Nanobody variants against a helical site on DivIVA

A helical protein surface that mixes leucine, methionine and aromatic rings with charged and amide side chains poses a problem of both shape and polarity: a binder has to cover the oily groups without leaving the polar ones buried and unpaired. The site studied here was of this kind, on the cell division protein DivIVA from Alicyclobacillaceae. All structures and outcomes below were computed, and none was measured.

Target sequence: MGKKKYFTLAEANALVPRLETMLGQLQGLKRDLQRKYHQLQEIKKAYSEASTLQRDAFFQEEAELEFLMWSANSMLQQILDTGVEVKDIDTGLCDFYAVMGGQEIYLCWKQGEPEITHWHGIYEGFIGRKKFE

Starting nanobody: QLQLQESGPGLVKPSETLSLTCTVSGGSISVIGYYWSWIRQPPGKGLEWIGHIYPDGSTKYNPSLKNRVTISVDTSKNQFSLKLSSVTAADTAVYYCARGFGLLDIELSRGQGTLVTVSS

The predicted pose of the binder on its target:
């Protein structure tokens, strides 16, 4: 749906520090969401035996979950607005669409790498990535 | 608070198309990160996932139903719908619409459900 953005190596590298921060935040929000969701499911299991007062606590837990979901979706949208393709949130695999030697390729970055040093073809993935020579 | 309401005919003749609409209120169907599902429960049986649709129109269907199912979204009406073709008595069930969260692939909320009986 959105327009595909082409990156130069310089443009992609300029985003790396920002992507590090945003991916870390998204991963933290995802962990908080998993924990809150598990807690809410435990409350739901006890719900049929609960008093009216515990039902009010259930609504508060639902509101907190909704806030975390909103926060995580907002962070994901910020990452996507850079034009990067996020291939795996948990490991921080990102691809930047580019042209090298007249050929369409992906610049390939994994969270934790201080700069982009690898690339792969459109139909290859992280496993097939190649280092710049 | 987001609410989901199923609507459509409660009785459908064999071989015809079952058609249901889910109206979403208290939130927008267009918000990134959520997907919208149809689920059913035949009498005395467990829940069966039918499929889901994302705001961009992309879909995923239960392989056992794939050839007969169409799910669509109408963002202007804040609705999504189910069409299940060539129904038989085996398609008699309570049908639910639901909201899922894509990041964790979990169900967040579900409508009250509507009984659809397939009968002559």
């Amino acid at each position: 749906m959105g327009k595909k953005k082409y990156f130069t190596l310089a443009e992609a590298n300029a985003l790396v520090p920002r992507l590090e921060t945003m991916l870390g935040q998204l991963q933290g929000l995802k962990r908080d969401l998993q924990r809150k969701y598990h807690q809410l499911q435990e409350i739901k299991k006890a719900y049929s035996e609960a008093s009216t007062l515990q039902r009010d606590a259930f609504f508060q837990e639902e509101a907190e979950l909704e806030f975390l979901m909103w926060s995580a979706n907002s962070m994901l949208q910020q990452i996507l607005d850079t034009g990067v393709e996020v291939k795996d949130i948990d490991t921080g695999l990102c691809d930047f669409y580019a042209v090298m030697g007249g050929q369409e390729i992906y610049l390939c970055w994994k969270q934790g790498e201080p700069e982009i040093t690898h690339w792969h073809g459109i139909y290859e993935g992280f496993i097939g990535r190649k280092k710049f020579e | 608070q987001l609410q989901l309401q199923e609507s459509g005919p409660g009785l459908v003749k064999p071989s015809e198309t079952l058609s249901l609409t889910c109206t979403v209120s208290g939130g927008s169907i267009s918000v990134i990160g959520y997907y919208w599902s149809w689920i059913r429960q035949p009498p005395g049986k467990g829940l069966e996932w039918i499929g889901h649709i994302y705001p961009d129109g992309s879909t995923k269907y239960n392989p056992s139903l794939k050839n007969r199912v169409t799910i669509s979204v109408d963002t202007s009406k804040n609705q999504f719908s189910l069409k299940l073709s060539s129904v038989t008595a085996a398609d008699t069930a309570v049908y639910y619409c639901a909201r899922g969260f894509g990041l964790l692939d979990i169900e967040l909320s579900r409508g009250q459900g509507t009984l659809v009986t397939v009968s002559s």

Residues were numbered sequentially along each chain, not by an antibody scheme. In the starting model, the binder's CDR3 laid F101, L103, L104, I106 and L108 against the target's helices, and its R99 formed a salt bridge with target E66. In CDR1, the backbone of I32 hydrogen-bonded to target N73. This nanobody was the first lead, and each design was built on the current lead and compared with it.

The first design was D56M+I106F. Binder D56, in CDR2, had no persistent contact with the target, while I106 rested against target Y37. The pair was predicted to destabilize the complex, and no reliable pose emerged. A phenyl ring may have been too bulky beside Y37, but its effect could not be separated from that of losing the aspartate.

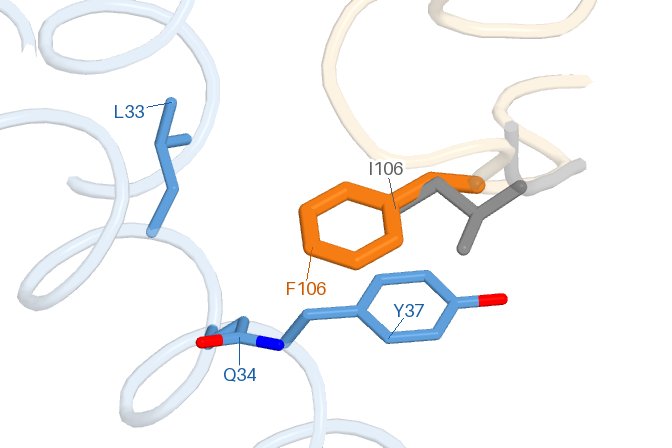
I106F near target L33, Q34 and Y37, with the old side chain in gray, the new one in orange and target residues in blue. In every panel, a dashed line is a polar contact in that particular model; the discussion ignores those that don't recur across predictions.

F101H replaced a CDR3 ring that lay against target L33, M69 and N73. The variant was a poorer predicted binder and could not be placed with confidence. Histidine is also flat, but it is smaller and more polar, which probably suited the leucine and methionine surface less well.

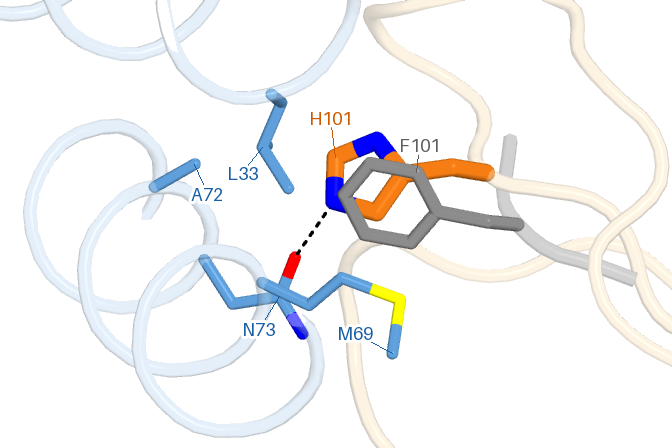
F101H among target L33, M69, A72 and N73.

G33N+L103E+L104Q altered both contacting loops. Binder G33 had grazed target N73, L103 had touched target L26 and K30, and L104 had covered target K30, L33 and Q34. The combination was computed to be unfavorable, with no dependable pose. Although glutamate could in principle pair with K30, the loss of two nonpolar side chains may have outweighed any such attraction.

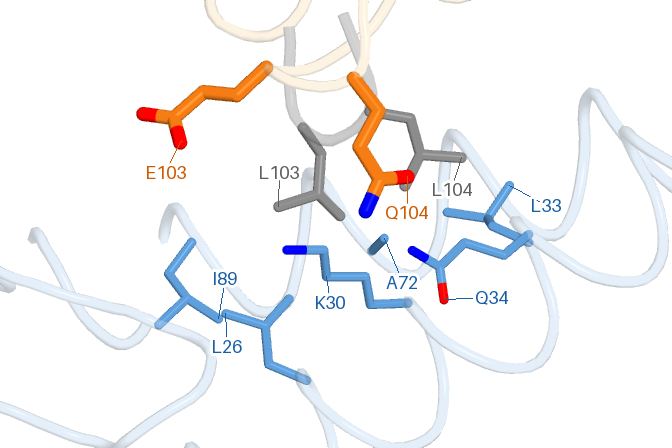
L103E+L104Q laid onto the lead's pose, with target L26, K30, L33 and Q34.

I106V removed one carbon from the binder side chain that met target Y37. The modelled interface improved, and this design became the current lead. Valine kept the contact with Y37, while binder F101 lost its packing against target N73. The contacts did not explain the gain, though a smaller side chain may have let the loop settle more easily.

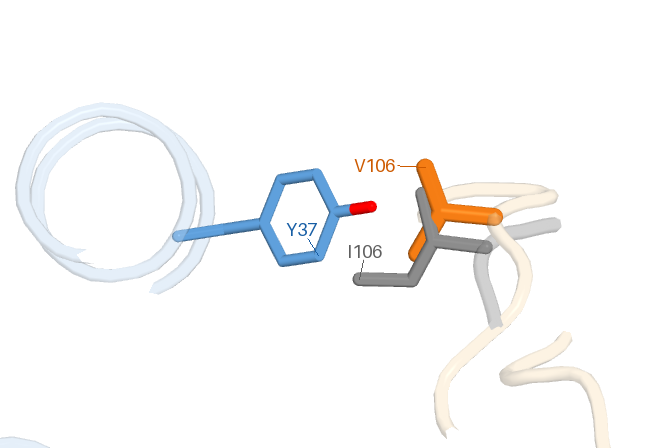
I106V beside target Y37.

V106W put an indole in place of the valine facing target Y37. This design was predicted to bind far worse and had no well-defined pose. The likeliest reading was that the space beside the tyrosine could not hold so large a ring.

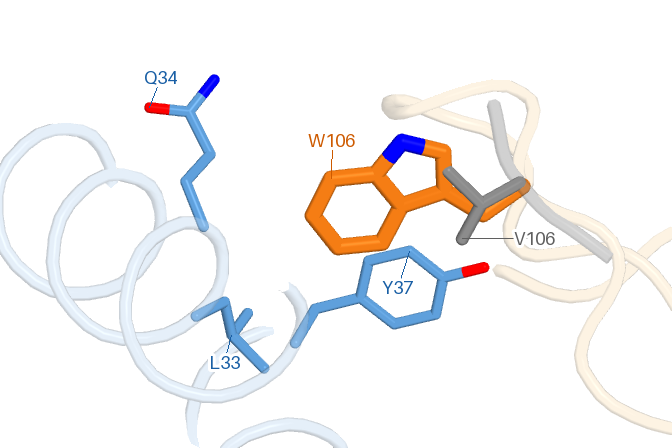
V106W laid onto the lead's pose, near target L33, Q34 and Y37.

L104S exchanged the CDR3 leucine spanning target K30, L33 and Q34 for serine. The modelled interface deteriorated. The nanobody adopted a different pose, in which S104 only brushed target N73, suggesting that the leucine had helped hold the loop in register on the helix.

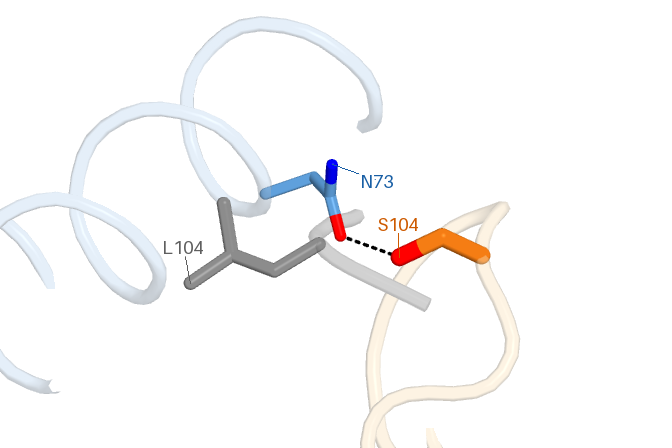
L104S near target N73, with the lead laid onto the variant's pose.

L104T placed threonine at the same position, opposite target K30, L33 and Q34. It was computed to be strongly unfavorable, and no trustworthy pose was found. Like serine, threonine is short and carries a hydroxyl, so it probably could not match the nonpolar reach of leucine.

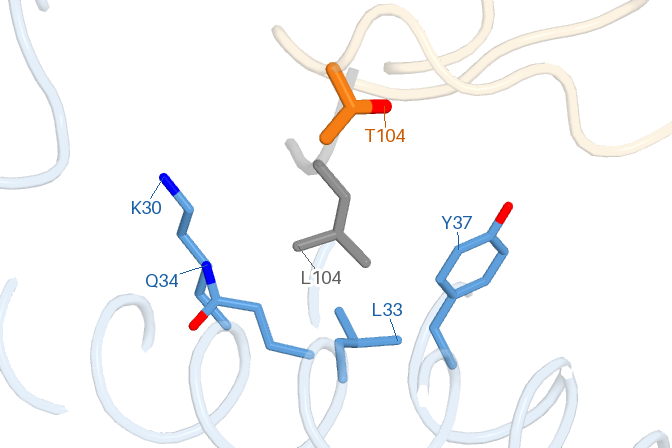
L104T laid onto the lead's pose, with target K30, L33, Q34 and Y37.

F101M+L104F+V106L exchanged three hydrophobic CDR3 residues for others. F101 had contacted target L33 and M69, L104 target K30, L33 and Q34, and V106 target Y37. The result was a much poorer predicted binder whose placement was uncertain. No single replacement could be blamed from this design, but hydrophobicity alone was evidently not enough, and shape appeared to matter too.

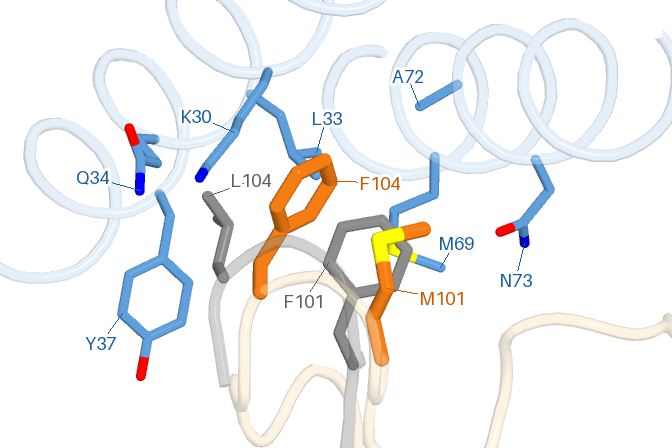
F101M+L104F with target K30, L33, Q34, Y37 and M69.

I32V+Y34F+F101N came next. In the lead, the backbone of binder I32 bonded to target N73, binder Y34 in CDR1 leaned on target M69, and F101 touched target L33 and M69. The design was predicted to bind worse. V32 reached target L76 and Q77, and F34 met target M69, W70 and N73, but N101 retained only M69. Elsewhere, binder V31 gained target W70 and L103 gained target L33, while L104 lost target K30 and binder E107 lost a backbone hydrogen bond to target Y37. A small amide at 101 may have cost more than the broader CDR1 contact returned.

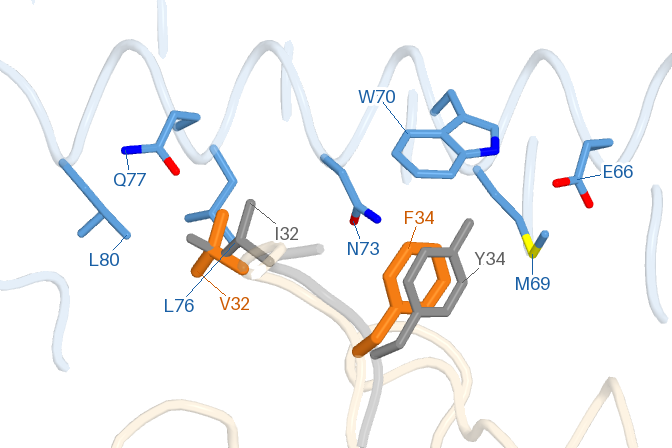
I32V+Y34F with target M69, W70, N73, L76 and Q77.

Y34L+F101T replaced two binder rings that shared target M69, with F101 also touching target L33. The pair was predicted to destabilize the complex greatly and gave no reliable pose. Methionine packs well against aromatic faces, and removing both plausibly left it poorly covered.

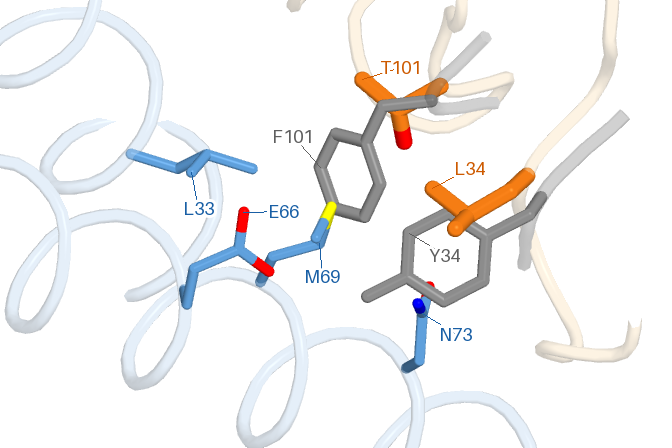
Y34L+F101T near target L33, E66, M69 and N73.

Y34T changed only the CDR1 tyrosine on target M69. The replacement was computed to be unfavorable. T34 made no lasting contact with the target, presumably because it was too short to span the distance the ring had covered.

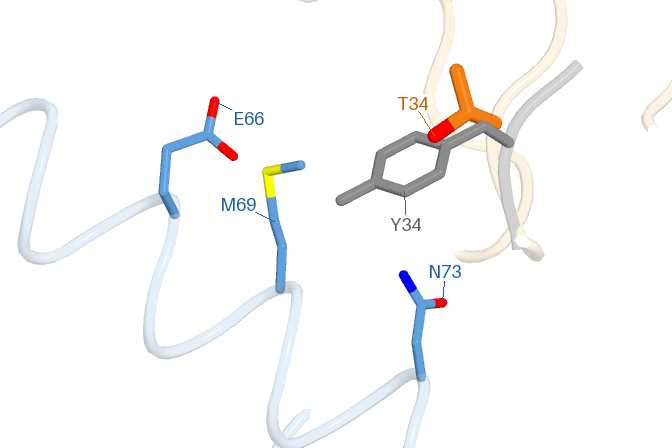
Y34T with target E66, M69 and N73.

V106L lengthened the binder side chain against target Y37 and moved its branch point outward. The modelled interface deteriorated sharply, leaving no convincing pose. This replacement was therefore damaging even without its partners in the earlier triple design. Since isoleucine, which is the same size, had been accommodated, the position seemed to prefer a compact residue branched at the beta carbon.

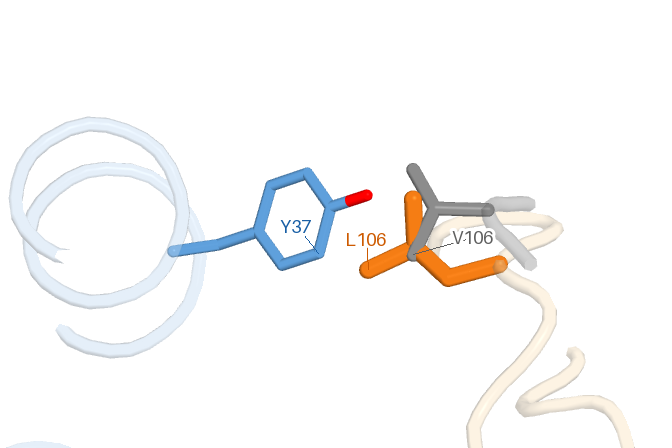
V106L beside target Y37.

I32V+L108I paired a replacement at the CDR1 residue hydrogen-bonded to target N73 with one at the CDR3 leucine touching target M69. It was predicted to stabilize the complex and became the current lead, with I106V retained. V32 kept the backbone bond and added packing against target Q77, while I108 contacted target Y37 as well as M69. Either added contact could have contributed.

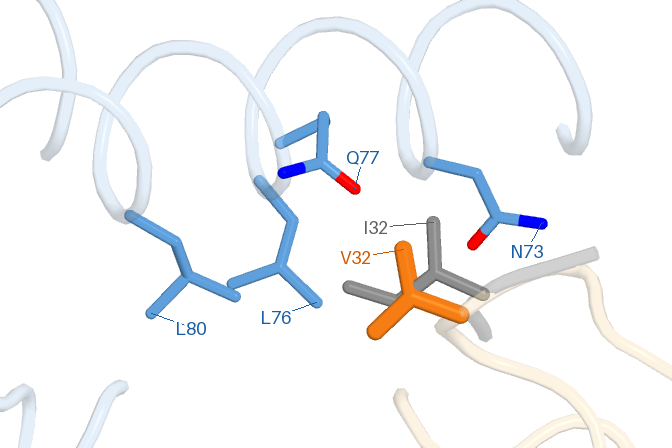
I32V with target N73, L76, Q77 and L80.

In this lead, binder Y34 only skimmed target E66, M69 and N73, and V106 still sat against target Y37. Y34Q+V106W replaced both and was predicted to bind much worse. The variant could not be positioned reliably. Tryptophan at 106 had already been strongly unfavorable alone, so the result said little about the glutamine.

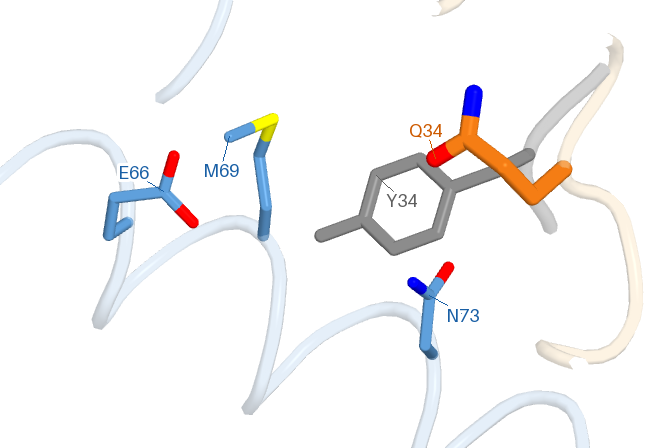
Y34Q laid onto the lead's pose, near target E66, M69 and N73.

G33I+Y34F+I108L changed two neighbors in CDR1 and restored the starting leucine at 108. Binder G33 had made slight contact with target N73, Y34 equally light contact with target E66, M69 and N73, and I108 had rested on target Y37 and M69. The design was a better predicted binder and became the current lead. I33 packed against target M69 and N73, and F34 against M69, which L108 now hardly reached. Binder V31 gained target W70, and V32 traded target Q77 for L76 and L80. The salt bridge from binder R99 to target E66 was lost, as was the packing of L103 against target K30. A wider nonpolar face on CDR1 probably more than made up for these losses, although no one replacement could take the credit.

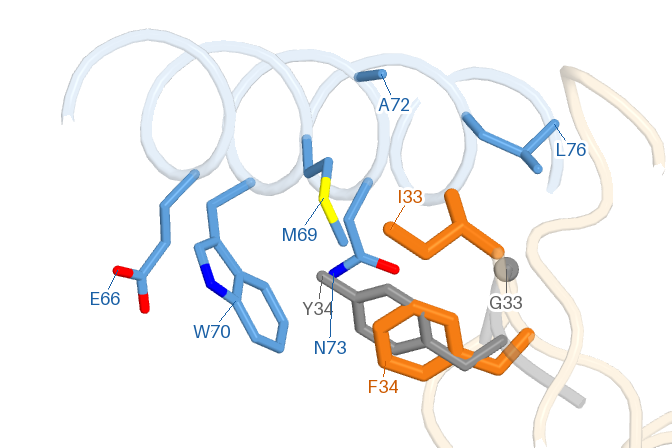
G33I+Y34F with target E66, M69, W70, N73 and L76.

V31I+L103T altered the CDR1 valine on target W70 and the CDR3 leucine whose backbone now hydrogen-bonded to target K30. The pair was computed to be highly unfavorable, with no dependable pose. The contacts offered no clear explanation, since threonine could make the same backbone bond. Its branching may have reshaped the loop, or the isoleucine may have crowded W70.

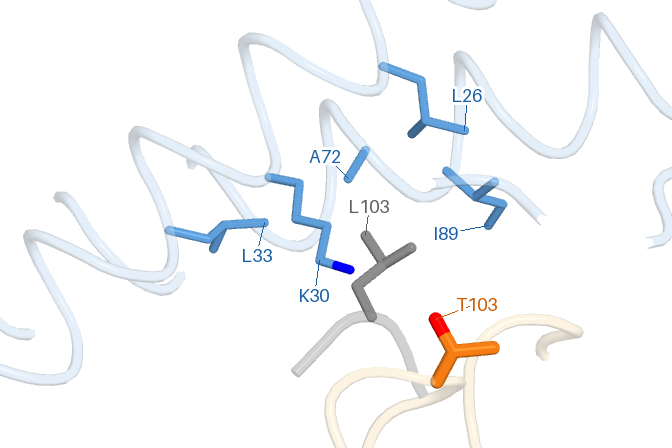
L103T laid onto the lead's pose, with target L26, K30, L33, A72 and I89.

The best design overall was the lead produced by G33I+Y34F+I108L, which differed from the start by I32V+G33I+Y34F+I106V. It was predicted to bind far better than the starting nanobody, and its interface was modelled with confidence.

Final nanobody: QLQLQESGPGLVKPSETLSLTCTVSGGSISVVIFYWSWIRQPPGKGLEWIGHIYPDGSTKYNPSLKNRVTISVDTSKNQFSLKLSSVTAADTAVYYCARGFGLLDVELSRGQGTLVTVSS

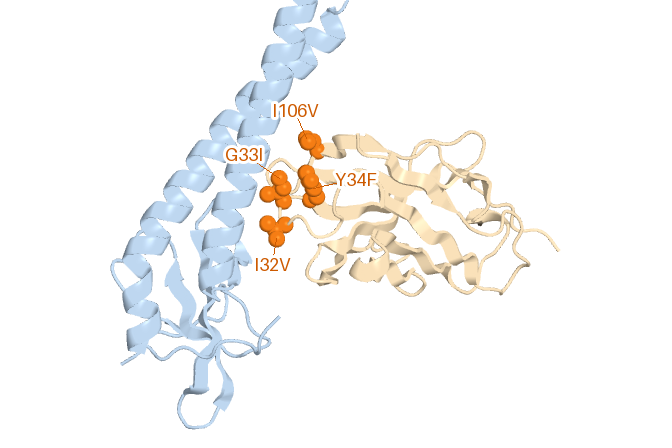
The whole final complex, with the target in pale blue, the binder in pale orange and the side chains that differ from the start as orange spheres.

Taken together, the predictions favored a closely fitted nonpolar surface built from two loops. In the binder's CDR3, that meant phenylalanine at 101 over target L33 and M69, leucine at 104 across target L33, Q34 and Y37, and a small beta-branched valine at 106 against Y37. Leucine stayed at 103, with its backbone bonded to target K30, though it was only ever replaced alongside other residues. In CDR1, the favored combination was valine at 31 on target W70, valine at 32 on target L76 and L80 with a backbone bond to N73, and isoleucine at 33 beside an aromatic ring at 34, both on target M69. The salt bridge to target E66 appeared dispensable. The predictions disfavored polar replacements at binder positions 101 and 104, a short polar side chain at 34, and leucine or a large ring at 106.